# Study Questions: Antibody Variants Against Phosphinothricin Acetyltransferase

The target is phosphinothricin acetyltransferase from Palleronia, an enzyme that acetylates the herbicide phosphinothricin. The binder is an antibody Fv. H: marks its heavy chain and L: its light chain; residues without a prefix belong to the target. Numbers run sequentially along each chain, not by an antibody scheme.

Target sequence: MPNTITTRAAQRSDIDAIARIDRSGLSTGRASFRDTPHDARSFAAFDPPAGLALLGLVDGEARGWAGVSRTSPRAVYAGVGEISVYVEAGFRGAGLGARLIADTVAASEPAGFWTLVAQCFAENAASIAALERAGFVRLGLRERLGRMTYGPRAGQWCDVMMMERRSSTVGLD
Starting design, heavy then light chain: VH: EVQLQESGPSLVKPSQTLSLTCSVTGDSIARGYWSWIRKFPGNKLEYMGYILTEVFLYYHPSLKSRISITRDTSKNQYYLQLNSVTTEDTATYYCARKGNAYWGQGTSVTVSS VL: DIVLTQSPATLSVTPGDSVSLSCRASQSVYDSLHWYQQKSHESPRLLIKYASTLESGIPSRFSGSGSGTDFTLSINSVETEDFGMYFCQQSIFGEITFGGGTKLEIK

In silico complex, binder last:
């Protein structure tokens, strides 16, 4: 039987699952410059209406999450958000990440976001390809943007691919 | 100015479905988060849920098995259905836009034989 | 579940008195705590957002303070129009709950 992938709005009761999914990615040093999982305080950036977040489930169990947070407190950029996507190890490559991206992009437009940006480590070809399938384009490579301060990659310089999706329905007038 | 107005029956029999409509003017419900809240006798408030889209919505866990919030963007209306009501569902029901001060004036619903 | 406990349940005062209303959360809500007023036969009205930010159009005699689990709404020199119900509400991370309310009534 094929696995069933579903998504839904993330809720406060999901914060322990979100932290678990974060730890899975952060332990590789290839998912984020962050050194700690989200908790309820840091996850407030994704709380509606200021942001939004989806939980991704495989066979009813939380295995990923995606969210949009504001890039600036300035009102002129109120519709500009940054998308973040995380999939638990062992569940990558099965379509959960692509589903999370698609559903989060779809929710972001009625939530009022006219532009989404994404930042990926340049070597993460799978994430870049998934974002391109969702309509993101590569804006440019940011060479040696960050130096890892923790984990197995501590001291390593990382290139970051900046990506962007402009909504065709929000912010047109 | 955004305005919200509740409408629906004031009396519903136990075990029936309560159905309410919120009519919105001054903004499109295709954008934003649209909520239902109720106030019980004794001045207790309960947040029932919200809708952003047909697939992005939230229901209070105590109501999850009985509640449905839907919308019709062409009519600029959104709806509450609460199945299998009992006398404990007697309340004033409000629609509201999440994250700001826009509330409807409320509609009183009594669940009684 | 986050439970908000408001105290006192009823506060009887004379116009001109200054009062404080308490809201205690069962666990930290950081600053995601808001205050509403509801007068008889009216819809709730937002007074204070994010613990201490006064909503536009609300008189400056209202103020809010606190963070984490303990929050206070203060009314400096209560006016006759201030009598009614006061509710705290938390909104942390997609969950919304209300306190049980405090009734402010004329002595």
């Amino acid at each position: 039987m094929p696995n069933t992938i579903t998504t839904r709005a993330a809720q406060r009761s999901d914060i322990d699952a979100i932290a678990r999914i974060d730890r899975s990615g952060l332990s590789t040093g290839r998912a984020s410059f962050r050194d700690t999982p989200h908790d309820a305080r840091s996850f407030a950036a994704f709380d509606p209406p200021a942001g939004l977040a989806l939980l991704g489930l495989v066979d009813g169990e939380a295995r990923g999450w995606a969210g949009v947070s504001r890039t600036s407190p300035r009102a002129v950029y109120a519709g500009v958000g940054e998308i973040s996507v995380y999939v638990e190890a062992g569940f990558r490559g099965a379509g959960l990440g692509a589903r999370l991206i698609a559903d989060t992009v779809a929710a972001s437009e009625p939530a009022g976001f006219w532009t989404l940006v994404a930042q990926c480590f340049a070597e993460n070809a799978a994430s870049i390809a998934a974002l391109e399938r969702a309509g993101f384009v590569r804006l440019g490579l940011r060479e040696r943007l960050g130096r890892m301060t923790y984990g197995p990659r501590a001291g390593q310089w990382c290139d970051v691919m900046m990506m962007e999706r402009r909504s065709s329905t929000v912010g047109l007038d | 100015e955004v305005q919200l107005q509740e409408s629906g029956p004031s009396l519903v029999k136990p075990s029936q479905t309560l159905s309410l409509t919120c009519s919105v003017t001054g903004d499109s419900i295709a954008r934003g988060y649209w909520s239902w809240i109720r106030k019980f006798p004794g001045n207790k408030l309960e947040y029932m849920g919200y809708i952003l889209t047909e697939v992005f919505l939230y229901y209070h866990p105590s109501l999850k098995s009985r509640i449905s919030i839907t919308r019709d963007t062409s009519k600029n209306q959104y709806y509450l259905q609460l199945n299998s009501v009992t006398t404990e569902d007697t309340a004033t029901y409000y629609c509201a836009r999440k994250g700001n001060a826009y509330w409807g004036q409320g509609t009183s619903v009594t669940v009684s034989s | 579940d986050i439970v908000l406990t408001q105290s006192p349940a009823t506060l009887s005062v004379t116009p001109g008195d200054s009062v404080s209303l308490s809201c205690r959360a069962s666990q930290s809500v950081y600053d995601s705590l808001h205050w509403y007023q509801q007068k008889s036969h009216e819809s709730p009205r937002l007074l204070i957002k994010y613990a201490s930010t006064l909503e536009s159009g609300i008189p400056s005699r209202f103020s809010g303070s606190g963070s984490g689990t303990d929050f206070t709404l203060s009314i400096n020199s209560v006016e006759t129009e201030d009598f009614g119900m006061y509710f705290c509400q938390q909104s942390i991370f997609g969950e919304i709950t209300f306190g049980g309310g405090t009734k402010l009534e004329i002595k």

The structures are modelled, and every verdict on binding is a computed one, drawn from how a structure prediction model scored the interface; nothing here has been measured.

In the starting model, the heavy chain covers P48, P49 and the helix residues A107, P110 and A111. H:L52 and H:Y33 lie against this surface, H:F56 reaches A9, L52 and L54, and H:G32 pairs backbone to backbone with P110. The light chain sits over R12 and the helix around A40 to F43. L:F93 is buried among A10, R12, I15 and F43, while L:Q27 hydrogen-bonds to R12. Each variant below is compared with the incumbent, the best design so far.

Variant 1. L:G94 offers a backbone hydrogen bond to D47, and its neighbor L:E95 lies against R12. What happens with the swaps L:G94Y and L:E95R together?
Prediction: the variant ranks far worse, and the starting design remains the incumbent. The model no longer settles on a reliable docking, so there are no new contacts to interpret. One likely factor is that L:E95R turns an attractive charge facing R12 into a repulsive one, but the pair can't be separated.

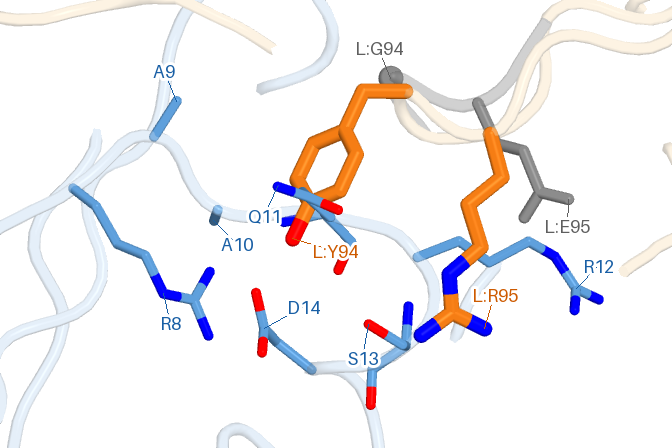
Close-up of L:G94Y and L:E95R laid onto the earlier design's pose, with the old side chains gray, the new ones orange and target residues including R12 and Q11 blue. Only one of the repeated predictions is pictured each time, with dashes for its possible hydrogen bonds; the text counts only contacts that most of the models share.

Variant 2. H:L52, in CDR-H2, rests on A107, P110 and A111. What does the swap H:L52P do?
Prediction: affinity is expected to fall by a large margin, and the incumbent stays. Again no dependable docking emerges. Proline has a smaller side chain and a stiffer backbone than leucine, so it probably disturbs both the greasy contact and the loop.

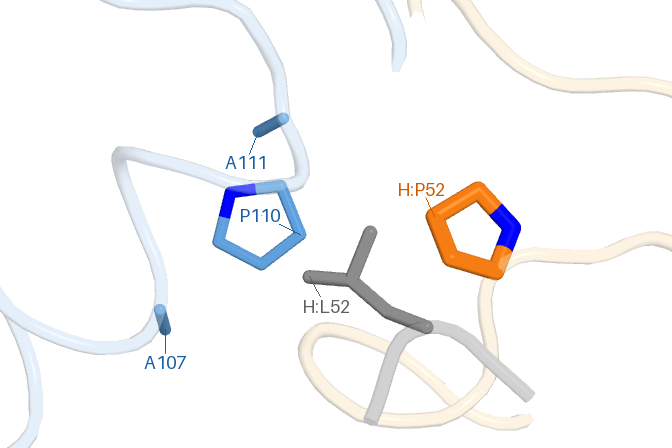
Close-up of H:L52P near target residues A107, P110 and A111.

Variant 3. H:K98, in CDR-H3, lies along P48. Can it be trimmed away with H:K98G?
Prediction: this ranks worse, so the incumbent is kept. Glycine makes no lasting contact with the target, and H:Y58 loses its hold on Q11. L:Y30 gains a hydrogen bond to the backbone of R41, which evidently doesn't compensate. The simplest inference is that the lysine side chain was contributing something useful.

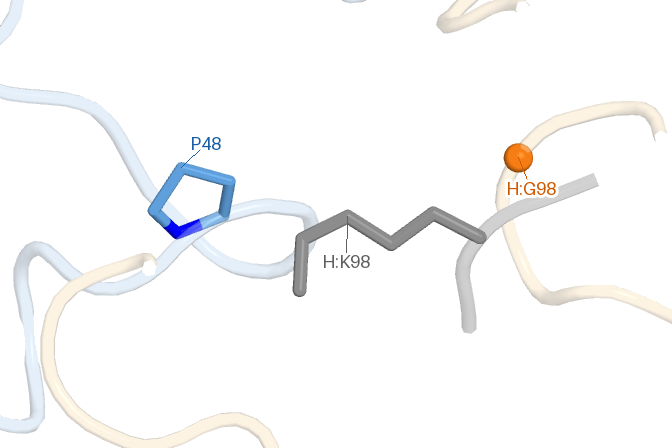
Close-up of H:K98G beside target residue P48.

Variant 4. H:T53 is a small CDR-H2 residue touching P110. Does a large aromatic ring do more there, as in H:T53W?
Prediction: the variant ranks far worse and isn't carried forward. The modelled docking becomes unreliable. Tryptophan is much bulkier than threonine, and there may be no room for it against this helix.

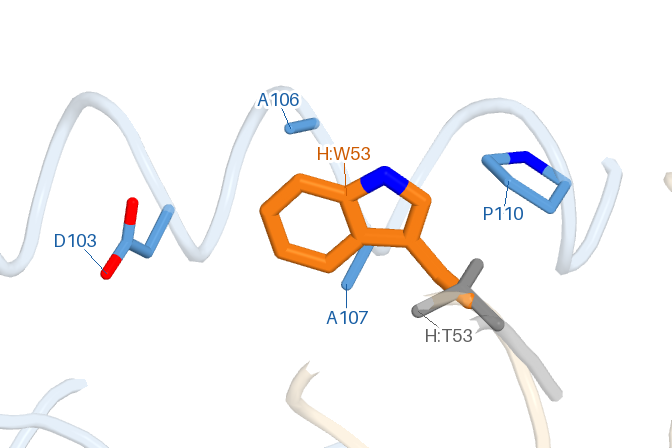
Close-up of H:T53W near target residues D103, A106, A107 and P110.

Variant 5. H:A30 makes only slight contact with P110, whereas H:F56 packs against A9, L52, L54 and A107. What follows from H:A30T plus H:F56L?
Prediction: a large drop in affinity is expected, and the incumbent holds. The docking is lost here too. Replacing a phenylalanine ring with leucine removes aromatic surface from a well-filled contact, a plausible cause, though H:A30T could share the blame.

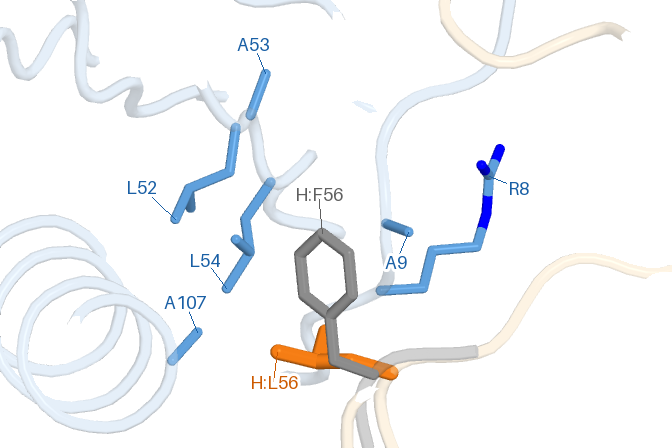
Close-up of H:F56L near target residues A9, L52, L54 and A107.

Variant 6. L:S32, in CDR-L1, has no lasting contact with the target. What might a long, charged side chain do in its place, with L:S32R?
Prediction: the swap is expected to enhance affinity, and this variant becomes the incumbent. The arginine side chain hydrogen-bonds to the backbone of A44 and lies against that residue, while L:Y30 now hydrogen-bonds to the backbone of R41. Arginine probably helps because it is long and polar enough to reach a surface that serine leaves untouched.

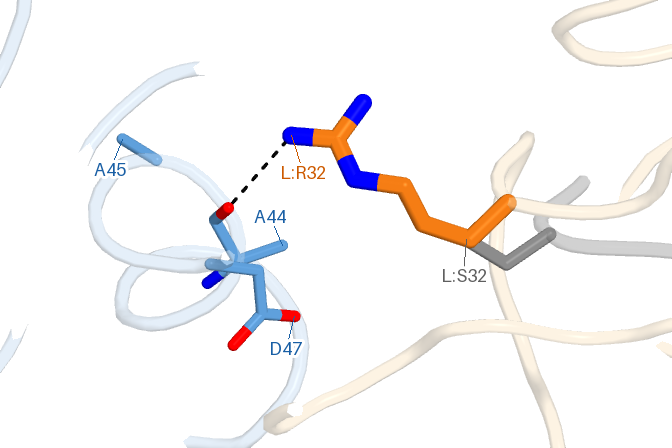
Close-up of L:S32R near target residues A44, A45 and D47.

Variant 7. In the heavy chain, H:Y33 packs on P48, P49 and A111, and H:F56 on A9, L52, L54 and A107. How do H:Y33V and H:F56Y fare together?
Prediction: the pair ranks better and is the new incumbent. H:V33 still covers P48 and P49. H:Y56 keeps its aromatic packing, adds P48 and A53, and hydrogen-bonds to the backbone of A53. H:K98 now forms a salt bridge with D47, although L:F93 gives up its backbone hydrogen bond to that residue. The added hydroxyl on H:Y56 is a likely contributor, but neither swap was tried alone.

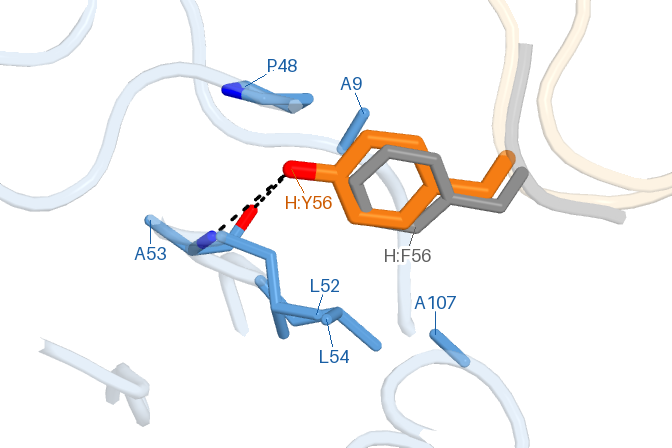
Close-up of H:F56Y near target residues A9, P48, L52, A53, L54 and A107.

Variant 8. H:K98 now pairs with D47 and hydrogen-bonds to the backbone of P48; L:I96 has no lasting target contact. What happens with H:K98S and L:I96P?
Prediction: affinity is expected to fall steeply, and the incumbent stays. H:S98 makes no lasting contact, and H:V33 loses P48 and P49. L:F93 and L:E95 gain hydrogen bonds to D47 and R12, without rescuing the variant. Serine is short and uncharged, so it can't replace the salt bridge; whether L:I96P also matters is open at this point.

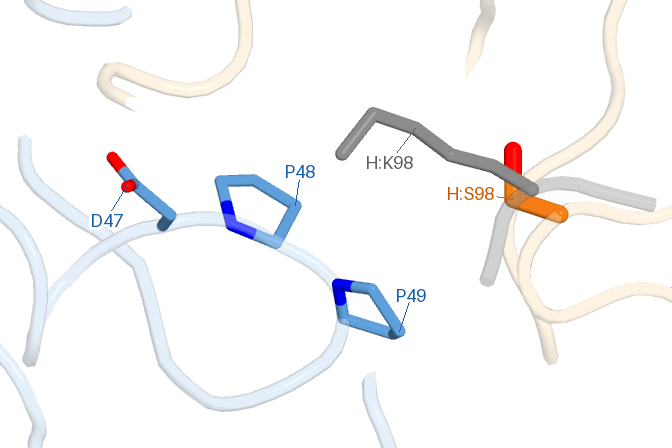
Close-up of H:K98S near target residues D47, P48 and P49.

Variant 9. What if L:I96P, at a position without lasting target contact, is made alone?
Prediction: it ranks better and becomes the incumbent. This points to H:K98S as the harmful half of variant 8. L:P96 itself still has no lasting contact, but L:S91 gains a hydrogen bond to D47, and L:E95 trades its salt bridge with R12 for a hydrogen bond to that residue's backbone. Proline may steady the loop in a helpful shape, an indirect effect the contacts only suggest.

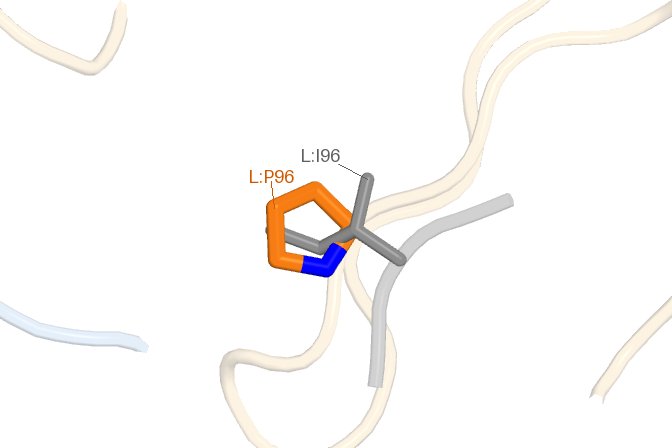
Close-up of L:I96P, with no target residue near enough to be drawn.

Variant 10. L:I92 packs on A44, and L:F93 on R12 and F43. What do L:I92T and L:F93I do together?
Prediction: the variant ranks worse, leaving the incumbent in place. L:T92 hydrogen-bonds to R12, and L:I93 touches Q11, R12 and F43. However, L:S91 loses D47 and L:E95 loses its hydrogen bond to the R12 backbone. Those lost polar contacts may explain the decline, but the two swaps can't be told apart.

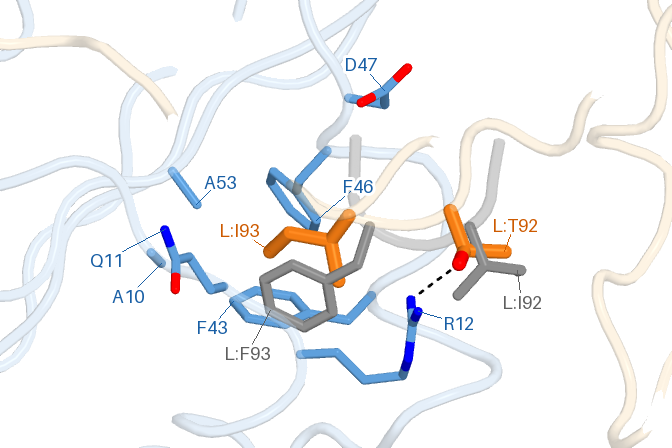
Close-up of L:I92T and L:F93I near target residues including R12, F43 and D47.

Variant 11. L:S91 hydrogen-bonds to D47. Does one extra methyl group matter, as in L:S91T?
Prediction: the two rank about level, so the incumbent is kept. L:T91 retains the hydrogen bond to D47. L:E95 regains its salt bridge with R12 while L:Q27 loses its hydrogen bond there. Both side chains carry a hydroxyl, which probably accounts for the similar result.

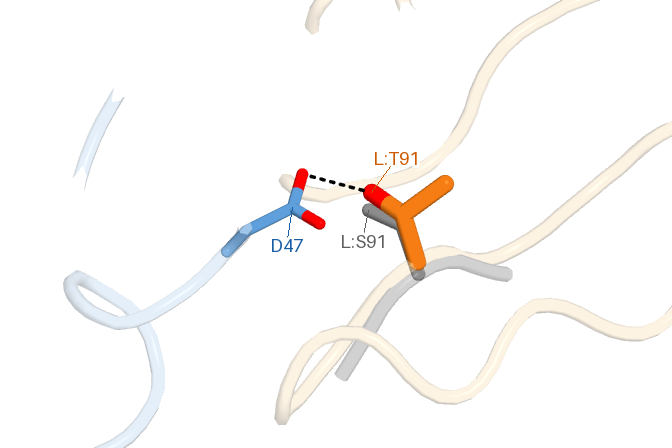
Close-up of L:S91T near target residue D47.

Variant 12. H:V33 packs on P48 and P49, and L:S91 hydrogen-bonds to D47. What becomes of H:V33I with L:S91K?
Prediction: a large loss of affinity is expected, and the incumbent stays. H:I33 keeps both prolines, but L:K91 only grazes D47 despite its opposite charge. Elsewhere H:Y50 loses P48, and L:Y30 and L:R32 lose their contacts with A44. The longer lysine may fit poorly, but the swaps came together and the cause is unresolved.

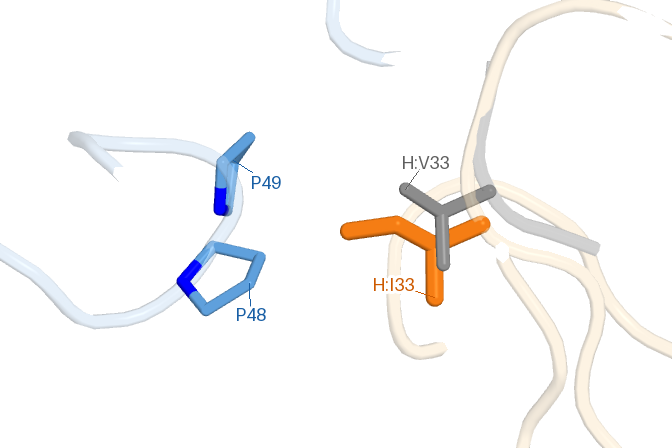
Close-up of H:V33I near target residues P48 and P49.

Variant 13. H:L52 still packs on A107, P110 and A111. Would an aromatic ring serve better, with H:L52F?
Prediction: it ranks worse, and the incumbent is unchanged. H:F52 keeps all three contacts and adds target L52, so the contact list doesn't explain the decline. The larger ring may simply fit less comfortably than leucine.

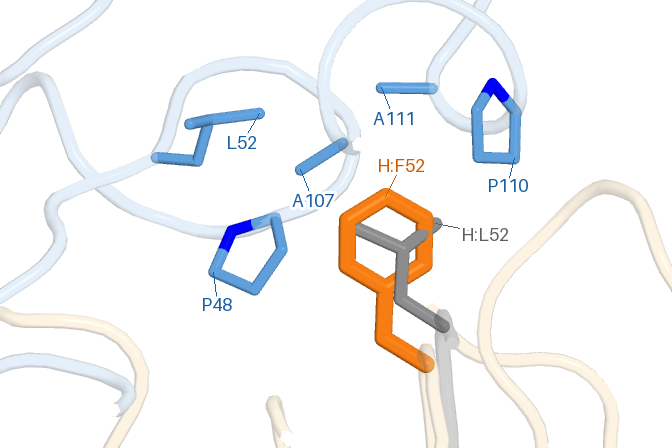
Close-up of H:L52F near target residues P48, L52, A107, P110 and A111.

Variant 14. H:L57 only brushes A9. What does shortening it with H:L57V change?
Prediction: almost nothing; the variant is expected to bind about as well, and the incumbent is kept. H:V57 brushes A9 in the same way, though L:Q27 loses its hydrogen bond to R12. A small change between two greasy side chains at the rim would be expected to matter little.

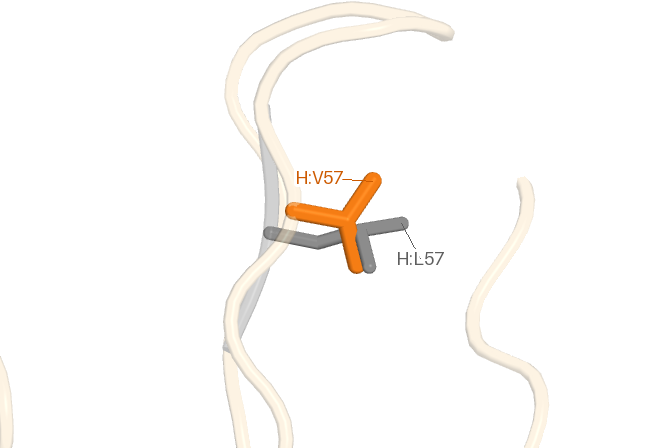
Close-up of H:L57V, with no target residue near enough to be drawn.

Variant 15. L:S91 hydrogen-bonds to D47. What if it becomes acidic, with L:S91E?
Prediction: affinity is expected to drop, and the incumbent stays. L:E91 places a negative charge close to the negative D47, so repulsion is the likely reason. L:G94 gains a backbone hydrogen bond to D47, but L:Y30 and L:R32 lose their contacts with A44.

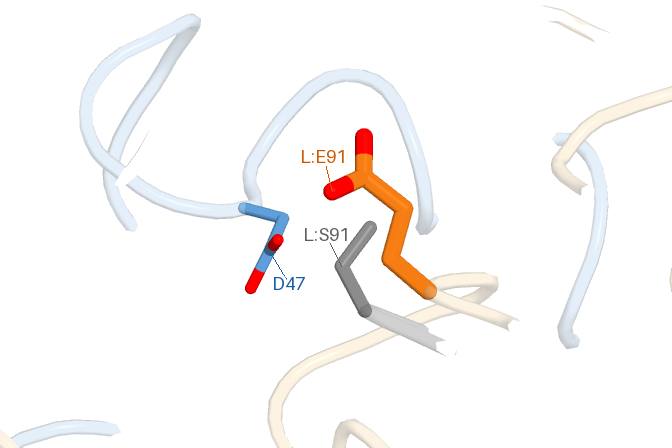
Close-up of L:S91E near target residue D47.

The overall best is therefore the variant 9 design, which carries L:S32R, H:Y33V, H:F56Y and L:I96P. It ranks far better than the starting design.

Final design, heavy then light chain: VH: EVQLQESGPSLVKPSQTLSLTCSVTGDSIARGVWSWIRKFPGNKLEYMGYILTEVYLYYHPSLKSRISITRDTSKNQYYLQLNSVTTEDTATYYCARKGNAYWGQGTSVTVSS VL: DIVLTQSPATLSVTPGDSVSLSCRASQSVYDRLHWYQQKSHESPRLLIKYASTLESGIPSRFSGSGSGTDFTLSINSVETEDFGMYFCQQSIFGEPTFGGGTKLEIK

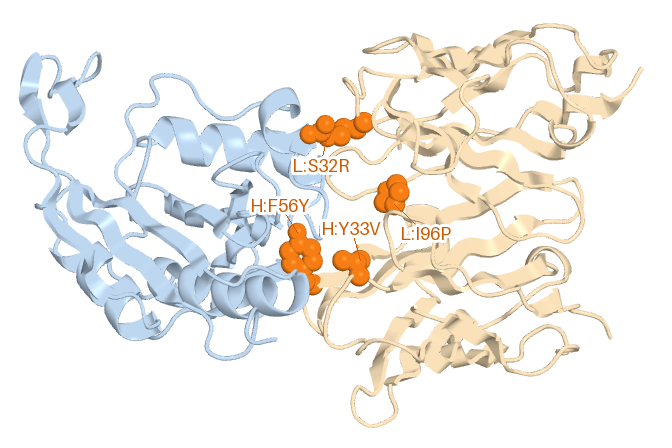
The whole final complex, with the target pale blue, the binder pale orange and the side chains that differ from the start shown as orange spheres.

What does this target want from a binder? On the heavy chain, the predictions favor leucine at H:52 against A107, P110 and A111; both proline and phenylalanine rank worse. H:56 appears to want an aromatic residue, with tyrosine also reaching the A53 backbone, though its swaps were always paired with others. H:98 favors lysine, which can pair with D47; glycine and serine both fare badly. H:53 should stay small, as tryptophan ranks far worse. Valine at H:33 suits P48 and P49 in the best design, but its own effect was never isolated.

On the light chain, arginine at L:32 is favored for reaching A44. L:91 suits a small hydroxyl residue near D47: serine and threonine rank level, glutamate ranks worse, and lysine fails in a paired test. Proline at L:96 helps without touching the target. Keeping L:G94 and L:E95 by D47 and R12, and L:I92 and L:F93 by A44 and F43, is the safer course, although those swaps were tested only in pairs. Above all, the predictions advise against negative charge beside D47, positive charge facing R12, and bulk forced against the P110 helix.